The target was a DUF1844 domain-containing protein from a Desulfobacteraceae bacterium.

Target sequence: MKKDTDGRENGAAKETARPPLPEVNFSSFIFSLSSTALFHLGEIADPQTGEKKQDLPLAKHSIDTLGMLREKTKGNLSREEEKFLESILTELRLRYVKLTK

Starting minibinder sequence: NPSSEASRVILDMGLPIMAEIVEYYEERLGELSPRKRRLVEEFAEYLEEAQRRAEEPVEDEEEFKLEVAQKYFEFIFNLLQ

Structure prediction before any mutation:
Amino acid sequence: MKKDTDGRENGAAKETARPPLPEVNFSSFIFSLSSTALFHLGEIADPQTGEKKQDLPLAKHSIDTLGMLREKTKGNLSREEEKFLESILTELRLRYVKLTK
Amino acid sequence: NPSSEASRVILDMGLPIMAEIVEYYEERLGELSPRKRRLVEEFAEYLEEAQRRAEEPVEDEEEFKLEVAQKYFEFIFNLLQ
């Protein structure tokens, strides 16, 4: 039972509040950034429109960001983190090359 | 094939990450609107099935990985609105 509708919109006010966010970790962050790259490559659809759109300059920007992170974190990642980032970059770069050749 | 190998690594490491995120929200359903609770429950069901599929060889590792990435991207996008 919802406590007190401070008027008619108790549920509506709650609906607009942002959910609690989990703690940030490196693997979750690079996974999210890889999803952004896939979106701009046109490999996954816009959740709102259902459409796939390709924006290769933005895809390259996201991929280069991951590459920069690999350089900046060199020697400071766990074995698992390093393998994950390497696999992400391998996939994204292969997809990018196919779309530009 | 490097692309299929990369896809399998991403899946094997990504699915546990997604499971931890789902568990985080399942422990906090009271902090979510009814609509967002449904988003969590729906994605949790999908993720359970995806984890079972990942226990066996799949025909197209690249396509399976994209499917999972699409579902996760949708989940996060809609949850954070």
């Amino acid at each position: 039972m919802k406590k007190d509708t401070d008027g008619r919109e108790n549920g509506a006010a709650k609906e607009t509040a942002r959910p609690p966010l989990p703690e940030v970790n490196f693997s979750s962050f690079i996974f999210s950034l890889s999803s952004t790259a896939l979106f701009h490559l046109g490999e996954i659809a816009d959740p709102q429109t259902g459409e796939k759109k390709q924006d290769l300059p933005l895809a390259k920007h996201s991929i280069d960001t991951l590459g920069m992170l690999r350089e900046k974190t060199k020697g400071n990642l766990s074995r698992e983190e390093e393998k994950f980032l390497e696999s992400i970059l391998t996939e994204l770069r292969l997809r990018y090359v196919k779309l530009t050749k | 094939n490097p692309s299929s190998e990369a896809s399998r690594v991403i899946l094997d490491m990504g699915l546990p990450i997604m499971a931890e995120i789902v568990e985080y929200y399942e422990e906090r359903l009271g902090e979510l609107s009814p609509r967002k609770r449904r988003l969590v429950e729906e994605f949790a069901e999908y993720l359970e099935e995806a984890q079972r599929r990942a226990e066996e060889p799949v025909e197209d590792e690249e396509e399976f990985k994209l499917e999972v990435a699409q579902k996760y991207f949708e989940f996060i996008f809609n949850l954070l609105q």

All structures and effects described here came from computational prediction, and none was measured.

The first design applied G14W/E31W to the starting binder, the initial baseline. Binder G14 had only grazed target F84, and E31 had rested against target P20. The result was a large predicted loss. W14 reached target F31, L38 and F84, and W31 kept P20, but binder A6 and V9 left target S87. Added bulk may have pried the start of helix 1 away.

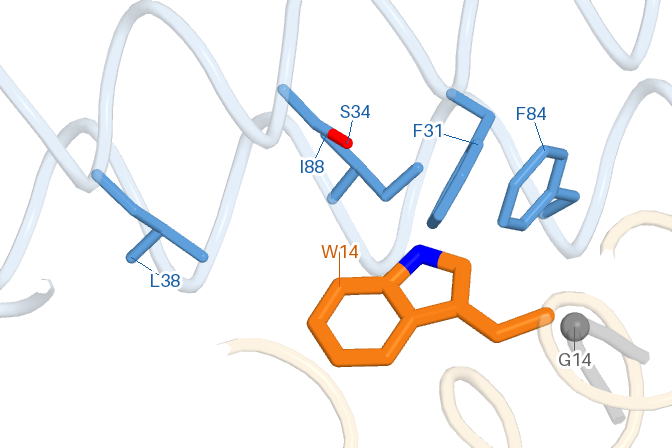
G14W is shown with target F31, L38 and F84, with the old side chain in gray, the new one in orange and target residues in blue. Dashes in these pictures mark polar contacts in a single prediction; the text counts only contacts that most of the models share.

In I10A/Y72F, binder I10 had lain against target F84, S87, I88 and E91, and Y72 against target F31. Predicted binding was greatly reduced. F72 retained F31, but A10 made no stable contact and the binder shifted. Alanine was probably too small to anchor helix 1, although the edits were not separated.

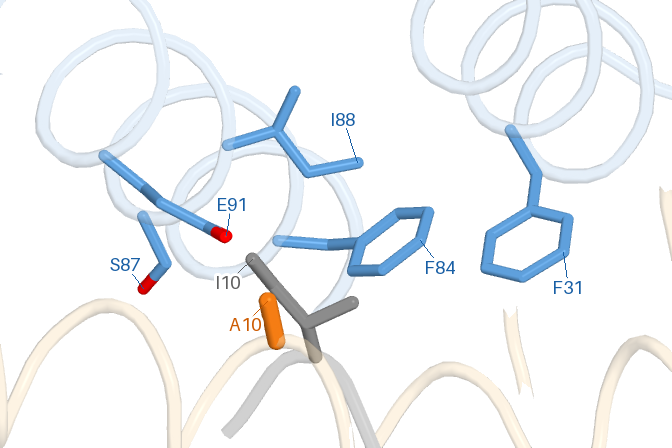
I10A is shown with target F84, S87, I88 and E91.

K65P/E74K replaced two lysine and glutamate side chains in helix 3, where binder K65 had formed a salt bridge with target E91 and E74 had touched target P47. This design was a poorer predicted binder. K74 still met P47, whereas P65 had no lasting partner. Proline may have both vacated the E91 site and strained the helix.

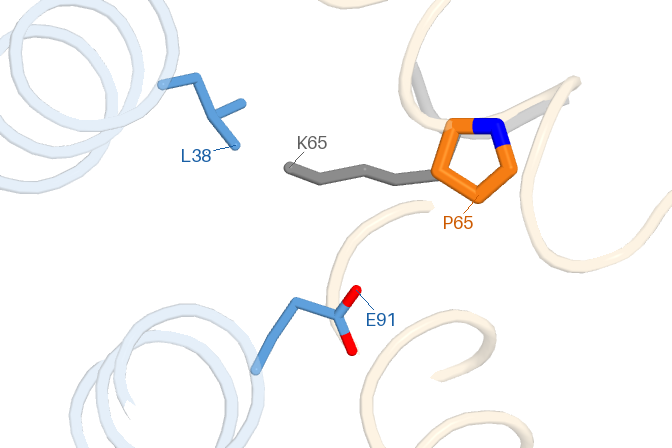
K65P is shown with target L38 and E91.

Next came Y25E/L66I. Binder Y25 had covered target P20 and P22 and hydrogen-bonded to the P20 backbone, while L66 had contacted target L38 and R95. The design scored far below the baseline. It could not be placed reliably on the target, so contacts offered no explanation. Trading an aromatic ring for a charge beside the prolines was one plausible cause.

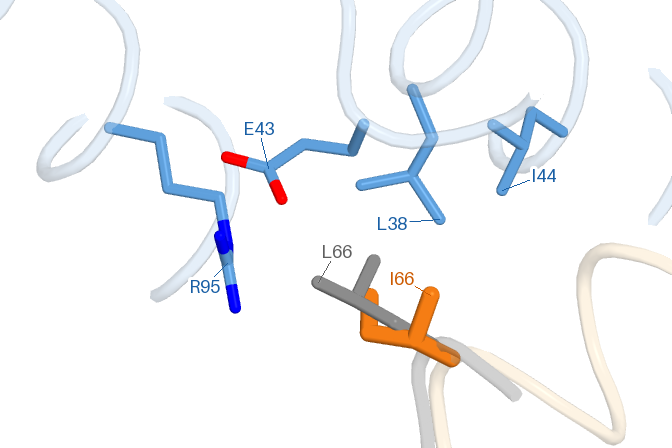
L66I is shown with target L38 and R95.

V9L/I17V altered helix 1, where binder V9 had touched target K83 and S87, and I17 target S27, S28 and F84. A large predicted loss followed. L9 kept only S87, V17 no longer reached F84, and binder A6 lost S87 and T90. Side-chain size appeared to matter along this face, even between similar nonpolar residues.

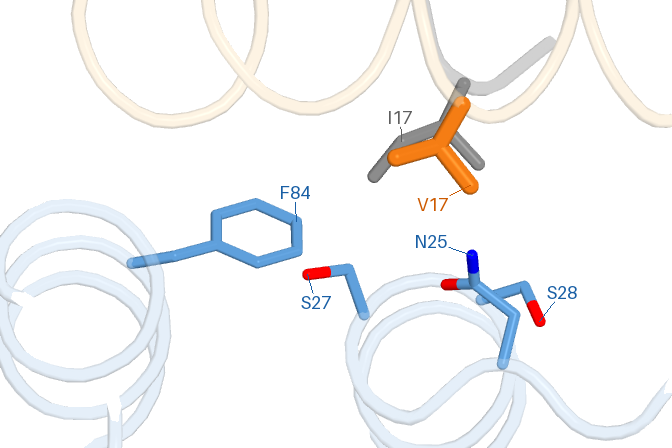
I17V is shown with target S27, S28 and F84.

In Y24F/K65M, binder Y24 had lain along target P20, L21 and P22, with a hydrogen bond to the L21 backbone, and K65 had paired with target E91. Predicted binding was improved, and this design became the baseline. F24 and M65 stayed against the same residues without the hydrogen bond or salt bridge, suggesting that neither was essential. Binder S3 and S7 gained hydrogen bonds to E91, and binder K36 to the target A17 backbone. Neither edit could be credited alone.

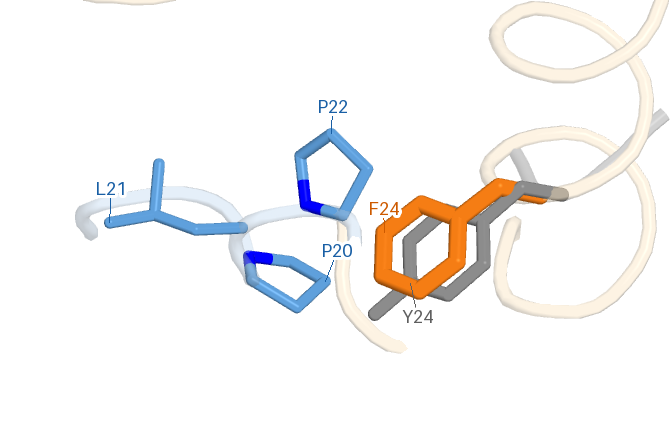
Y24F is shown with target P20, L21 and P22.

M18Y/F24K changed binder M18, which had touched target F31, and F24, which had lined target P20 to P22. It was a much poorer predicted binder. Y18 kept F31, but K24 merely brushed target E23, and binder Y72 lost F31. Lysine probably could not replace a flat ring against the proline-rich loop, and Y18 may have crowded the F31 site.

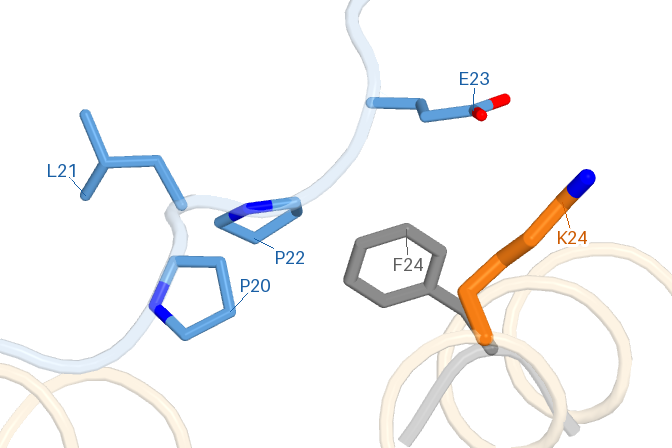
F24K is shown with target P20, L21, P22 and E23.

Before A6T/I10F, binder A6 had contacted target S87, T90 and E91, and I10 target S87, I88 and E91. The edits greatly reduced predicted binding. T6 hydrogen-bonded to E91 and F10 reached target F31, but both left S87, and binder S3 lost its bond to E91. The larger side chains may have disturbed a close fit between helices.

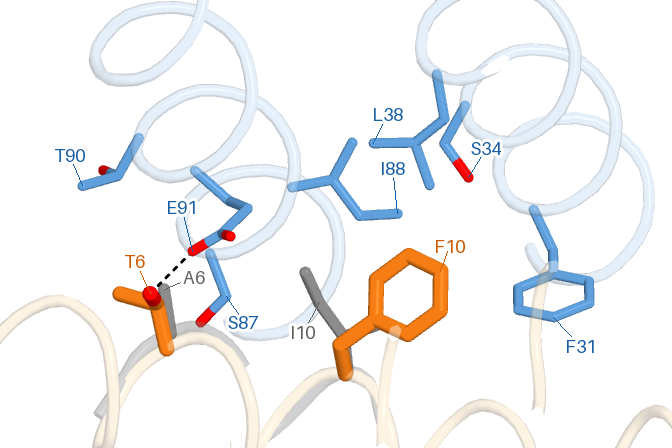
A6T/I10F is shown with target F31, S87, I88, T90 and E91.

Y72W/N78F involved binder Y72, which had rested on target F31, and N78, which had lacked a consistent partner. The design scored above the baseline and replaced it. W72 retained F31 and added a hydrogen bond to target S32, F78 met target P47, and binder L79 reached target P19. The indole's hydrogen-bond donor and the added nonpolar surface could each have contributed.

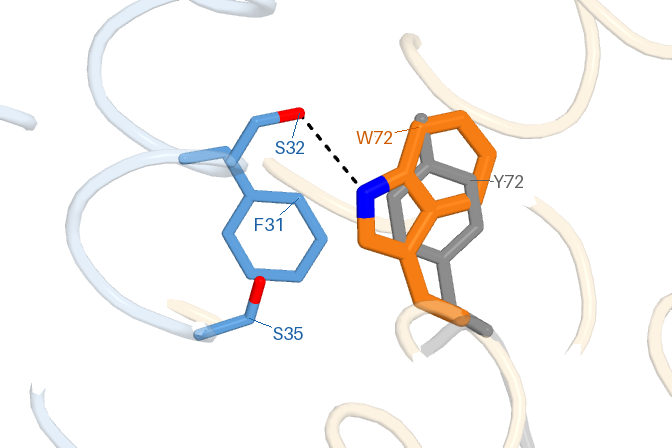
Y72W is shown with target F31 and S32.

M13R changed a binder residue that had lain against target E80 and F84. Predicted binding was essentially unchanged, and the baseline was retained. R13 preserved both contacts and added target K83. Its long aliphatic stem probably substituted for methionine.

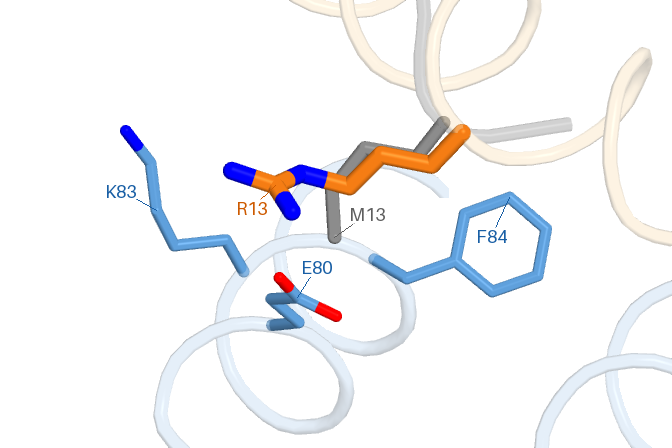
M13R is shown with target E80, K83 and F84.

L66V shortened a binder side chain that had touched target L38, E43 and R95. The design scored level with the baseline and was not carried forward. V66 kept only E43, but binder M65 met L38 and E62 formed a backbone hydrogen bond with R95. These neighbors may have compensated.

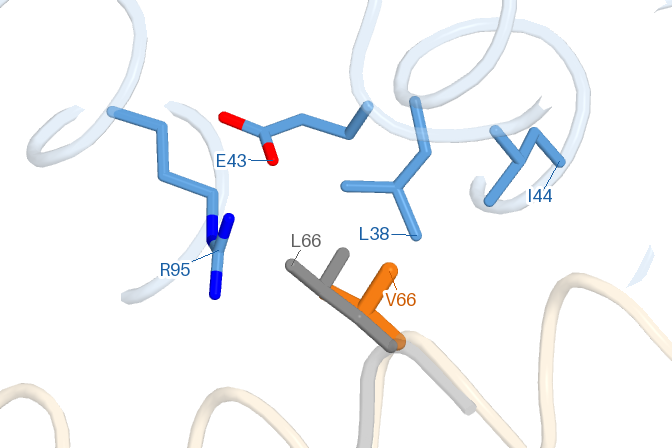
L66V is shown with target L38, E43 and R95.

In Q70R/L79S, binder Q70 had contacted target I44 and A45 and hydrogen-bonded to the A45 backbone, while L79 had touched target P19. The predicted loss was large. R70 bonded to the target E43 backbone instead and came near the like charge of target K52. S79 lost P19, and binder Y25 and L32 left P20 and P19, respectively. Repulsion and a loosened hold on the proline-rich loop were both possible causes.

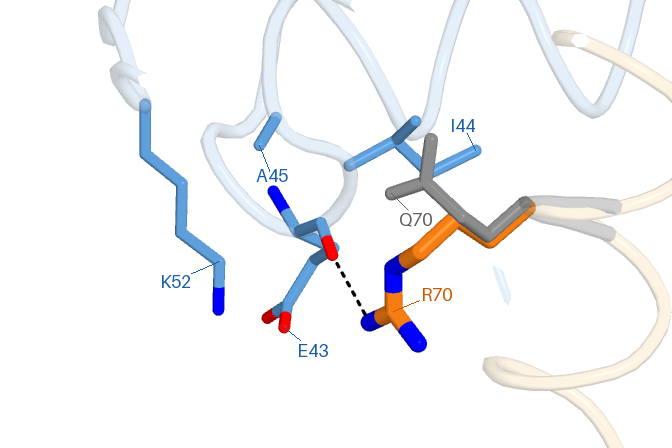
Q70R is shown with target E43, I44, A45 and K52.

I21Y replaced a binder residue that had made only marginal contact with target S28. It gave a predicted gain and became the baseline. Y21 lay against target P22, and binder I17 took over contact with target F31 from I10. This single edit suggested that another aromatic ring suited the prolines.

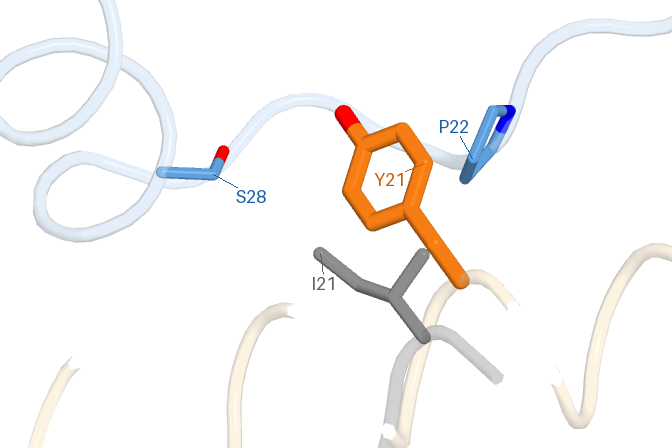
I21Y is shown with target P22 and S28.

S7D/L66Q changed binder S7, by then only just touching target E91, and L66, which had contacted target L38, E43 and R95. Predicted binding fell sharply. Q66 hydrogen-bonded to E43 and R95 but left L38, and D7 placed a negative charge beside E91. Repulsion there, or the cost of burying a polar glutamine, may have outweighed the new bonds.

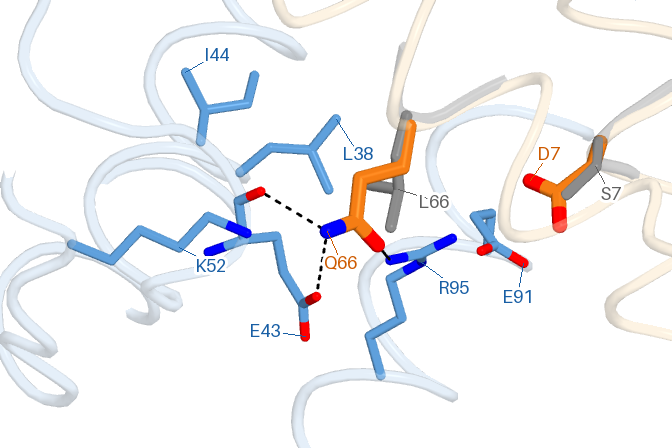
S7D/L66Q is shown with target L38, E43, E91 and R95.

In A6P/F24R, binder A6 had sat against target S87 and T90, and F24 against target P20 to P22. This design scored below the baseline. P6 kept both contacts, but R24 held none steadily, and binder S3 lost its bond to target E91. As with lysine, a flexible charged side chain seemed unsuited to position 24, though the proline may also have contributed.

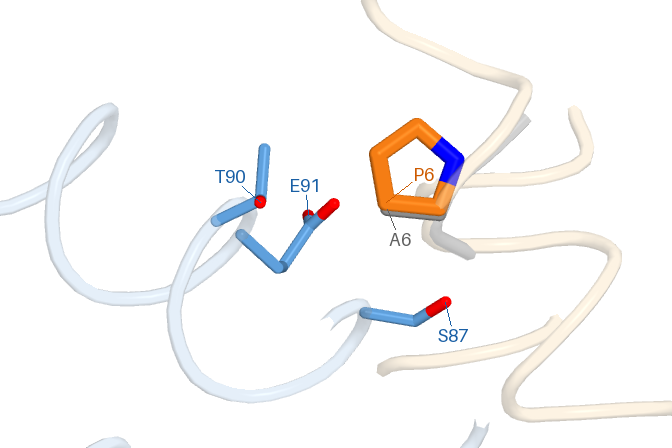
A6P is shown with target S87, T90 and E91.

R28Y/L66Q replaced binder R28, which had touched target P20, and L66, which had met target L38, E43 and R95. It was a far poorer predicted binder. Y28 retained P20, although binder E31 lost it, and Q66 again bonded to E43 and R95. Two large predicted losses with glutamine, against no change with valine, suggested a nonpolar preference at position 66, but L66Q was never tested alone.

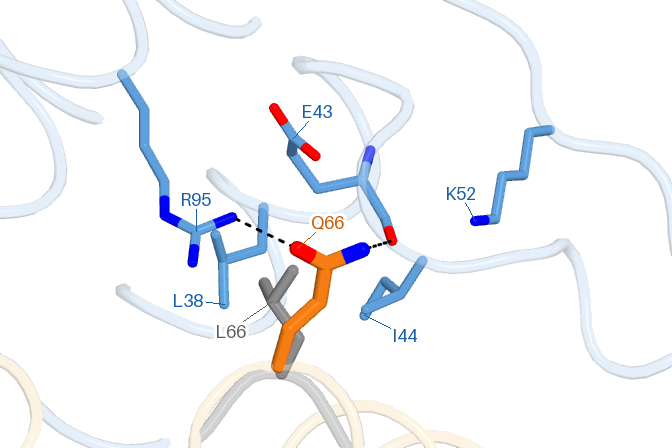
L66Q is shown with target L38, E43 and R95.

The best design overall carried I21Y/Y24F/K65M/Y72W/N78F. It was a much better predicted binder than the starting design, and its interface was modelled with confidence.

Final sequence: NPSSEASRVILDMGLPIMAEYVEFYEERLGELSPRKRRLVEEFAEYLEEAQRRAEEPVEDEEEFMLEVAQKWFEFIFFLLQ

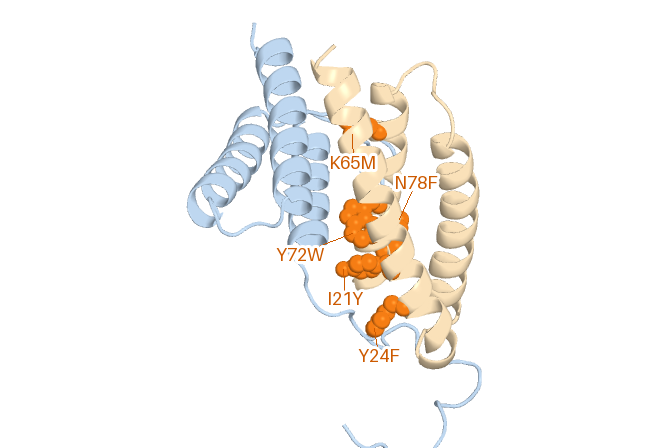
The final complex is shown with the target in pale blue, the binder in pale orange and side chains differing from the start as orange spheres.

For this target, the predictions favored aromatic rings at binder positions 21, 24 and 25 against the target's P20 to P22 loop, with L79 beside target P19. Along the target helix bearing F84, S87 and I88, they favored the existing fit of a small residue at 6 and branched nonpolar residues at 9, 10 and 17, while 13 accepted methionine or arginine. In helix 3, they favored methionine at 65 by target E91, leucine or valine at 66, glutamine at 70 for the target A45 backbone, and tryptophan at 72 for target F31 and S32. Phenylalanine at 78 joined the unedited F73 and F77 around target P47.

The predictions disfavored designs with charges at binder positions 24 or 25, like charges near target E91 or K52, proline at 6 or 65, glutamine at 66, bulk at 14, or a size change at 10. These cautions came from paired edits, so each individual effect remained an inference.